How can one protein grip a surface where charged and oily side chains lie close together? Charges stripped of water need new partners, while hydrocarbon needs close cover. A bacterial MerR family transcriptional regulator posed this problem to a nanobody, at a site spanning helices, strands and a loop. All structures and binding changes described here came from computer prediction, and none was measured at the bench.

Target sequence: MRTSDILKKLNIPRHKLYYLEQKGYIKPKRIPMGELEAREYSDEEFRKLELIWKYLQSGFKHKIAYEKAMEEMESPKLKLDPQPQKTGPTESKT

Starting nanobody: QVQLQESGGGLVQAGGSLRLSCAASERTDSIYMMGWFRQGPGKEREFAAAIRWSDGRTYYADSVKGRFTISRDNDKNTVYLQMNSLKPDDTAVYYCAADEPGYYGPDPKRVDFIYWGQGTQVTVSS

Folding the sequences together gives this model.
């Protein structure tokens, strides 16, 4: 997956994507293009980026968003029992 | 948002020449690199040539080096690909592409082309 695919799929701002790379949170591969190189994101790197971006959009700071993404990636998904709990009154919303 | 428009494709005999043009829309301050990719029948899209906008430095794939020349018109946001000594294997859709400066800082060799034209067909007959 190339940078253009990442930008289309996630609507992540390009400067945020490169900031995550600069911090070492995302590590794309270097792909030769003659004398030039491009970035390529594996499926694993894309999943990590997707999770980081999700937590950033939820309001977490970059380091915490990264830590939460790594925890979610490295742990088997926990099967939580759904709790039939609501934090407010039941009403219809549109 | 950079929009790219290719022109100059067509049918040409082997050994012949063709010149492609690609005009970028407004926002010249957003261009770091412009270049050409090509996709032959049943092949993956491959890099052909690029030019760095700031100083005109050129980069070529080995398969086209010595036969293709990339150039630019600074004032018109236009890049050209002069294709000489054409072979049937040069038959492809040629895509113009562009990149803007990244926050990570421009490594002169790390380029992520994010703007693409619709392509122009080049057919080289024997």
């Amino acid at each position: 997956m190339r940078t253009s695919d990442i930008l289309k799929k996630l609507n992540i701002p390009r400067h945020k994507l490169y900031y995550l790379e600069q911090k070492g949170y995302i590590k794309p591969k270097r792909i030769p293009m003659g004398e030039l190189e491009a970035r390529e994101y594996s499926d694993e790197e894309f999943r990590k980026l997707e999770l980081i971006w999700k937590y950033l959009q939820s309001g977490f700071k970059h380091k915490i968003a990264y830590e939460k993404a790594m925890e979610e990636m490295e742990s088997p998904k926990l099967k939580l029992d759904p709790q039939p709990q609501k934090t407010g009154p039941t009403e219809s919303k549109t | 948002q950079v929009q790219l428009q290719e022109s100059g494709g067509g049918l040409v005999q082997a050994g012949g020449s063709l010149r492609l043009s690609c005009a970028a829309s407004e926002r010249t301050d957003s261009i770091y690199m412009m270049g050409w990719f090509r996709q032959g029948p049943g092949k993956e899209r491959e890099f052909a040539a690029a030019i760095r906008w700031s100083d005109g430095r050129t980069y070529y794939a080995d398969s086209v080096k010595g036969r293709f020349t990339i150039s630019r018109d600074n004032d018109k946001n236009t890049v050209y690909l002069q294709m000489n000594s054409l072979k049937p294997d040069d038959t492809a859709v040629y895509y113009c592409a562009a990149d803007e400066p990244g926050y990570y800082g421009p490594d002169p060799k790390r380029v992520d082309f994010i703007y693409w034209g619709q392509g122009t067909q080049v057919t080289v007959s024997s």

Residues were numbered sequentially along each chain, without an antibody numbering scheme. At the start, the nanobody's framework residues Phe37 and Phe47 covered the target's Met33, while its CDR3 loop paired with the backbone of target Glu37 and reached Arg14 and Arg39. Every replacement was made in the nanobody and judged against the baseline, the best design up to that point.

Round 1 combined Asp99Trp and Tyr104His in CDR3. Asp99 had formed a salt bridge with the target's Arg14, and Tyr104 had grazed its Tyr18 and Arg39. The variant came out far behind in the prediction. No reliable pose emerged; exchanging a charge partner for a bulky ring was a plausible cause, although the two effects could not be separated.

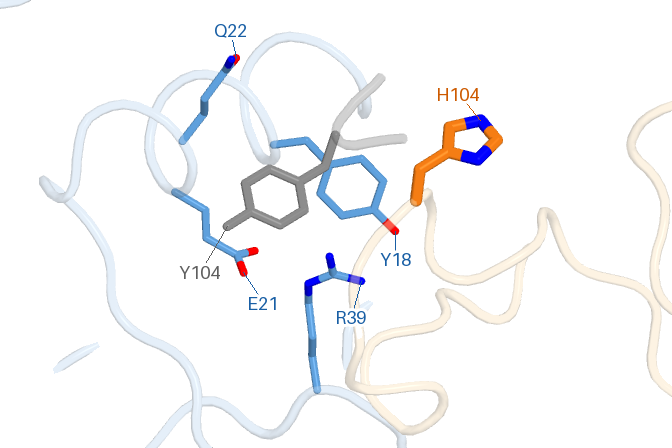
Tyr104His is overlaid on the earlier pose near target Tyr18, Glu21, Gln22 and Arg39, with the old side chain gray, the new one orange and the target's residues blue. Here and below, any dashes link polar atoms that lie close in one sampled model; the text goes by what most predictions agree on, which may be fewer bonds.

Round 2 introduced Pro108Asp at a CDR3 position that had no persistent contact with the target. The modelled interface improved, and this design became the baseline. Asp108 made no lasting contact either, but the nanobody's Met33 now met target Leu36, its Tyr104 hydrogen-bonded to Arg14, and its Arg57 took over from Lys65 in pairing with Glu35. Removing proline's backbone constraint may have let the loop settle differently.

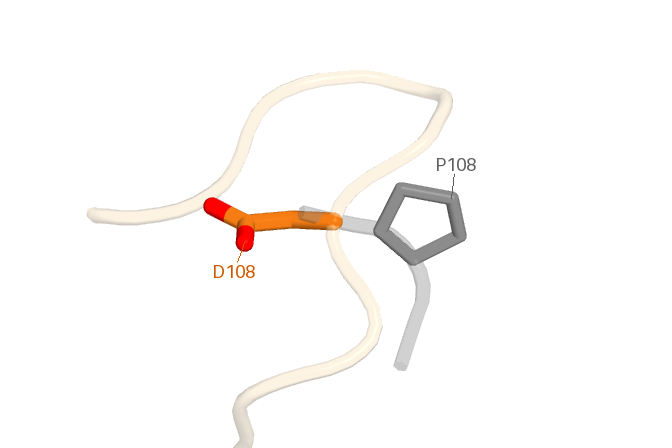
Pro108Asp is shown with no target residue close enough to draw.

Round 3 tested Arg110Asn, also in CDR3. The arginine had bridged to the target's Glu21 and rested against Arg30, Glu37 and Arg39, close to two charges like its own. The replacement was predicted to be harmless but no help, and the baseline stood. Asn110 hydrogen-bonded to target Arg30 and the backbone of Arg39, so new bonds and reduced repulsion perhaps offset the lost salt bridge.

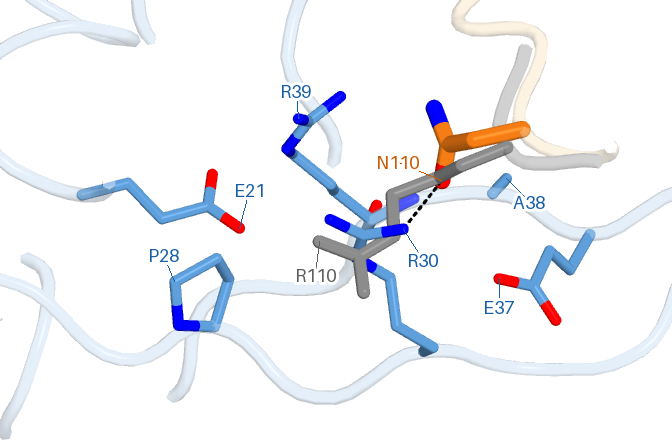
Arg110Asn is shown among target Glu21, Arg30, Glu37 and Arg39.

Round 4 paired Arg110Leu, removing the same arginine contacts, with Pro101Lys at a CDR3 position that had no steady partner. The result was expected to be a stronger binder, and both replacements were carried forward. Leu110 lay against target Arg30, Glu37, Ala38 and Arg39, Lys101 found no partner, and the nanobody's Tyr60 gained a backbone hydrogen bond to target Glu35. Leucine could plausibly cover the hydrocarbon stems of the arginines without repelling them, but the gain could not be assigned to either replacement alone.

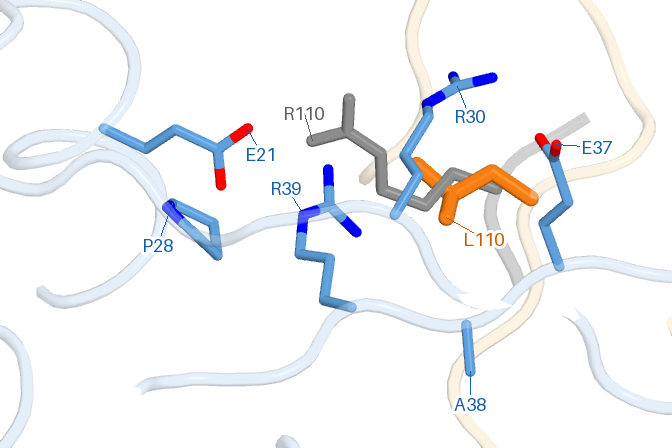
Arg110Leu is shown among target Glu21, Arg30, Glu37, Ala38 and Arg39.

In round 5, Leu110Thr put a small polar residue where leucine had covered target Arg30 and Glu37 through Arg39. The prediction was essentially level, so leucine stayed. Threonine kept most of the packing and hydrogen-bonded to Arg30 and Glu37, suggesting that polar bonds could stand in for some hydrocarbon contact.

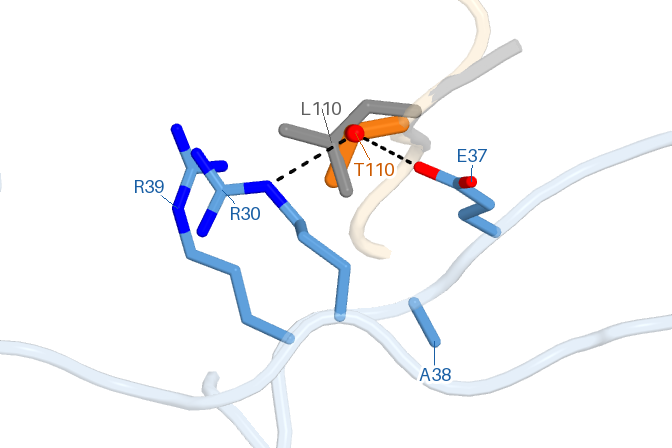
Leu110Thr is shown beside target Arg30, Glu37, Ala38 and Arg39.

Round 6 tried Leu110Met against the same four target residues. The modelled interface neither improved nor deteriorated, and the baseline was retained. Methionine reproduced leucine's contacts, which implied that the exact shape of an uncharged side chain mattered little here.

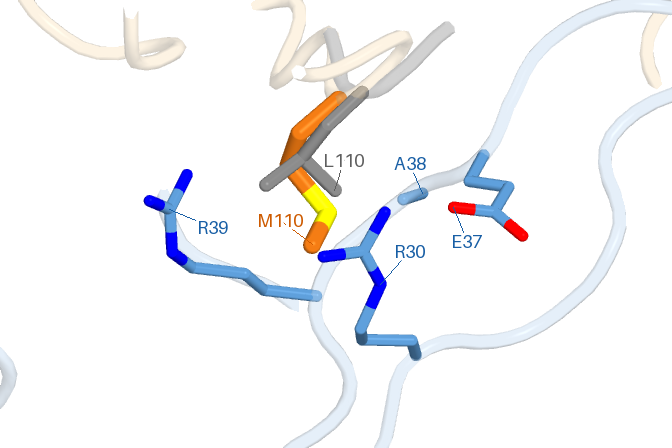
Leu110Met is shown beside target Arg30, Glu37, Ala38 and Arg39.

Round 7 made Met33Val in the nanobody's CDR1, where methionine had leaned on the target's Leu36. The variant was about equal by the score and was not adopted. The shorter valine lost that contact, probably at little cost because other nanobody residues also covered Leu36.

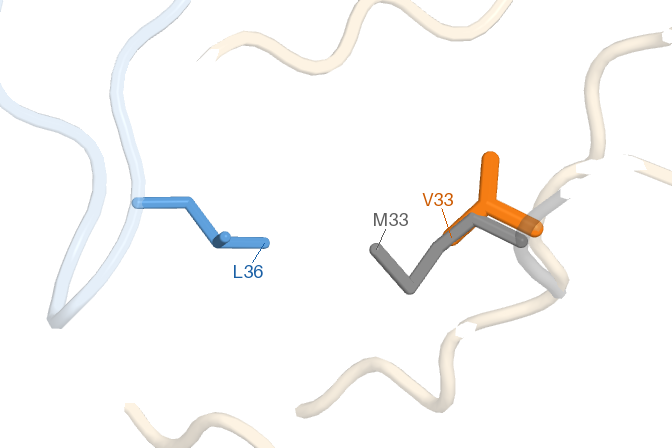
The nanobody's Met33Val is shown near target Leu36.

Round 8 combined Tyr103Val and Asp112Val in CDR3. Tyr103 had lain against target Arg14, His15 and Tyr18, while Asp112 had formed a salt bridge with Arg39 and hydrogen bonds to Thr3 and the Arg39 backbone. The pair was predicted to be very harmful. Val103 still touched the same three residues, and Val112 met target Thr3, Ser4 and Arg14, but the polar bonds at both positions vanished. Their loss was the likely cause, since valine's side chain could offer neither charge nor hydrogen bonds.

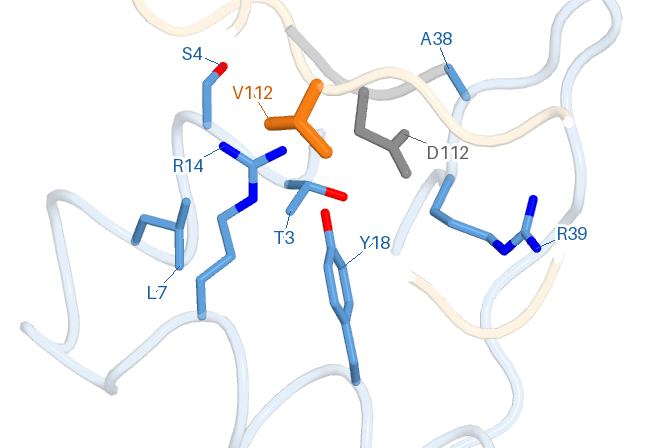
Asp112Val is shown among target Thr3, Ser4, Arg14, Tyr18 and Arg39.

In round 9, Leu110Asp placed a negative charge where leucine had covered the target's strands around Arg30 and Arg39. This variant was expected to be a much weaker binder. Asp110 gained a salt bridge with target Arg39 and a hydrogen bond to Tyr18, but it left Arg30, Glu37 and Ala38, and the nanobody's Asp99 lost its bridge to Arg14. Another carboxylate so near Asp112 may have competed for Arg39 and pulled the loop out of place.

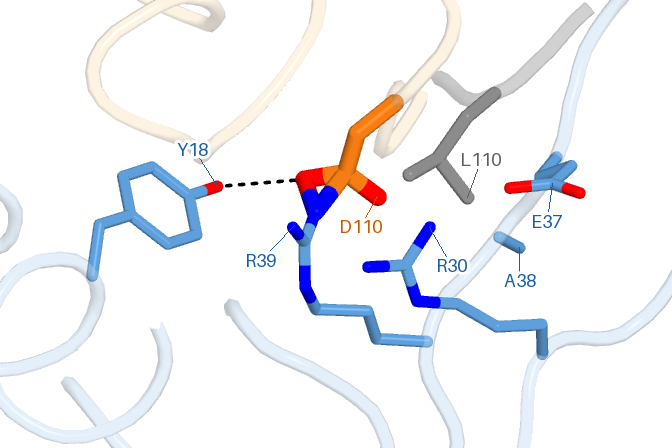
Leu110Asp is shown among target Tyr18, Arg30, Glu37, Ala38 and Arg39.

Round 10 tested Ile114Glu, at a CDR3 residue that had nestled against the target's Leu7 and Arg14. The modelled interface deteriorated. Glutamate touched Arg14 without forming a salt bridge and no longer reached Leu7, so it apparently surrendered a hydrophobic contact for nothing in return.

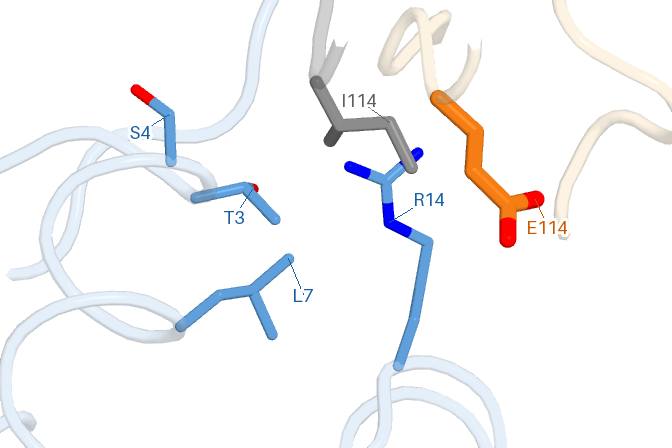
Ile114Glu is shown near target Thr3, Ser4, Leu7 and Arg14.

Round 11 joined Tyr32Asp in CDR1 with Asp107Gly in CDR3. Tyr32 had no regular contact, whereas Asp107 had bridged to target Arg30 while lying near the like-charged Glu37. The prediction barely moved, and neither replacement was kept. Neither new residue engaged the target, so attraction and repulsion at position 107 may have roughly cancelled.

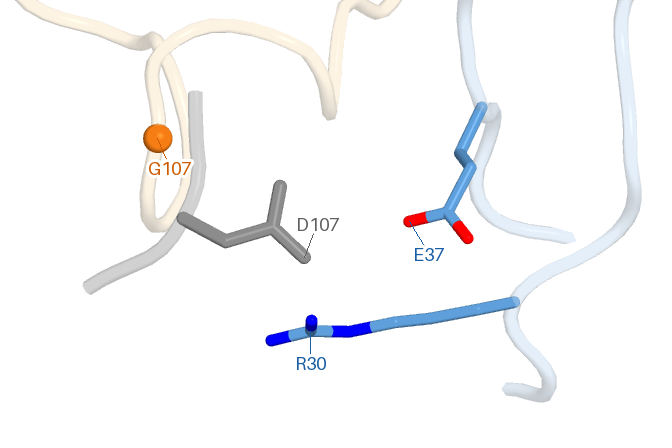
Asp107Gly is shown near target Arg30 and Glu37.

Round 12 introduced Lys109Tyr and Asp112Tyr in CDR3. Lys109 had paired backbone to backbone with target Glu37, and Asp112 had held Thr3 and Arg39. The design was far inferior by the score. Tyr109 preserved the backbone bond, but Tyr112 now lay against target Arg14, Leu17, Arg39 and Tyr41 and hydrogen-bonded to Glu21. The whole pose shifted, separating the nanobody's Phe37 from target Met33. As in round 8, loss of the aspartate was the suspect, though again it had not been tested alone.

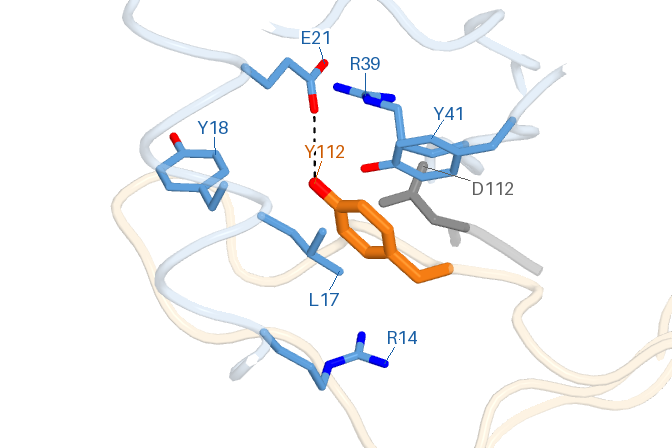
Asp112Tyr is shown among target Arg14, Leu17, Glu21, Arg39 and Tyr41, with the old binder overlaid on the new pose.

Round 13 combined Asp99Tyr and Tyr103His, replacing a salt-bridge partner of target Arg14 and the ring that had covered Arg14, His15 and Tyr18. The variant came out behind in the prediction. Tyr99 only brushed Arg14 and Tyr18, and His103 scarcely reached Tyr18. Either the missing charge or the reduced packing could have explained the decline.

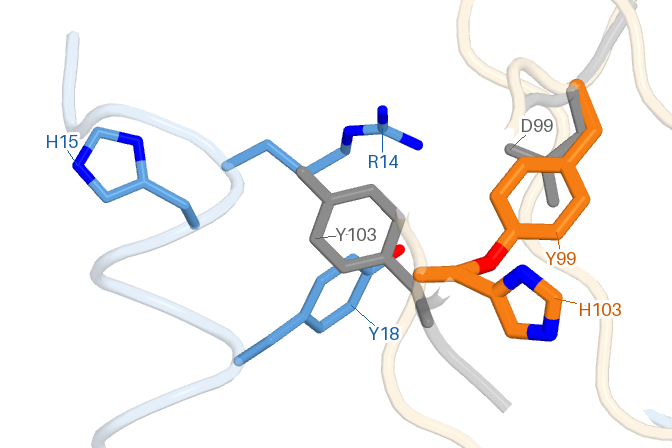
Tyr103His and Asp99Tyr are shown near target Arg14, His15 and Tyr18.

Round 14 made Tyr104Asn, where the tyrosine had only skimmed the target's Arg39. The replacement was predicted to be helpful and entered the baseline. Asn104 had no stable contact, and nothing was gained elsewhere, so the contacts left the improvement unexplained.

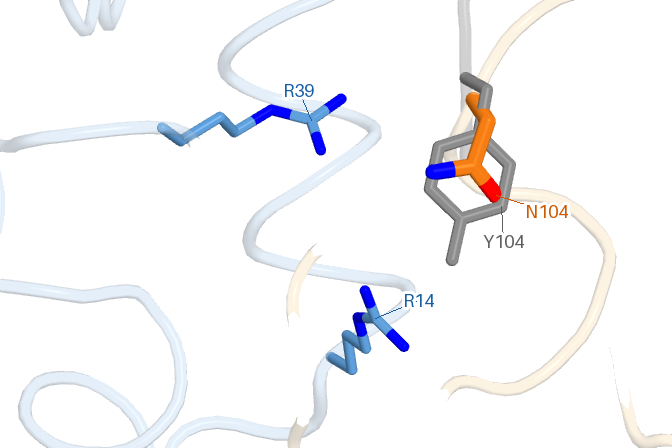
Tyr104Asn is shown near target Arg14 and Arg39.

In round 15, Gly102Leu added a side chain at a CDR3 position that had lightly touched target Tyr18. The result was expected to be a weaker binder. Leucine pressed against target Arg14, but the nanobody's Glu100 lost its salt bridge to that residue, and Tyr103 lost its backbone bond to Arg39. The loop may have needed glycine's small size or flexibility to position these neighbours.

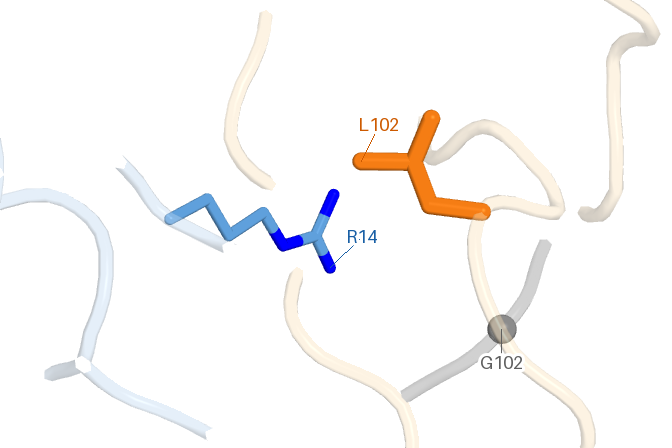
Gly102Leu is shown beside target Arg14.

Round 16 combined Ala50Gln in CDR2 with Gly102Ser; the old residues had made only glancing contact with target Leu36 and Tyr18, respectively. The modelled interface deteriorated sharply. Gln50 packed against Leu36, and Ser102 grazed Arg14 and Tyr18, while the nanobody lost Tyr60's backbone bonds to target Glu35 and, again, Glu100's bridge to Arg14. Crowding near Leu36 and disturbance of the loop may both have contributed.

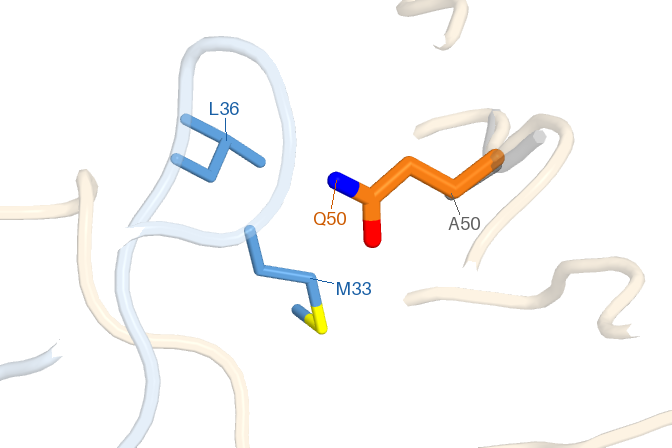
Ala50Gln is shown near target Met33 and Leu36.

The best design overall came from round 14 and carried Pro101Lys, Tyr104Asn, Pro108Asp and Arg110Leu. It was far superior to the starting nanobody by the score, and its interface was predicted with confidence.

Final nanobody: QVQLQESGGGLVQAGGSLRLSCAASERTDSIYMMGWFRQGPGKEREFAAAIRWSDGRTYYADSVKGRFTISRDNDKNTVYLQMNSLKPDDTAVYYCAADEKGYNGPDDKLVDFIYWGQGTQVTVSS

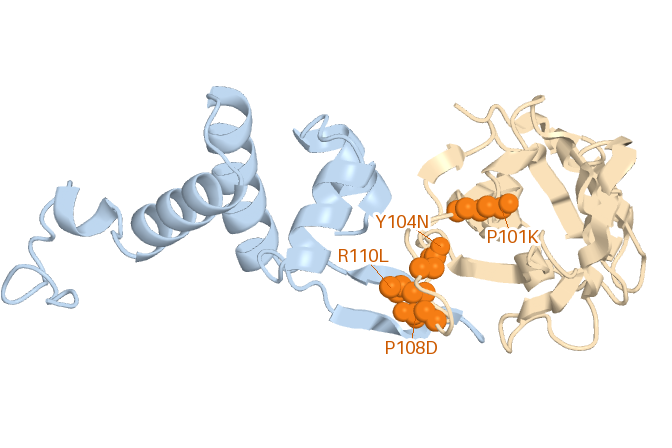
The whole final complex is shown with the target pale blue, the binder pale orange and the side chains that differ from the start as orange spheres.

The predictions favored a binder that met the target's arginines with well-placed acids: Asp99 and Glu100 for Arg14, and Asp112 for Arg39 and nearby Thr3. They also favored Tyr103 against target His15 and Tyr18, although positions 99, 103 and 112 were only ever changed alongside another residue. Hydrophobic cover came from the nanobody's Ile114 at target Leu7, and from Phe37, Phe47, Val111 and Phe113 around target Met33 and Leu36. Backbone bonds from nanobody positions 60, 109 and 111 held target Glu35 and Glu37.

Position 110 suited an uncharged side chain, whether leucine, methionine or threonine, and the preferred loop kept Gly102, had asparagine at 104 and lacked Pro108. The changes to avoid were an acid at 110 or 114, a side chain at 102, and the loss of Asp99 or Asp112. In these predictions, a new salt bridge or packing contact did not pay when it displaced the interactions around it.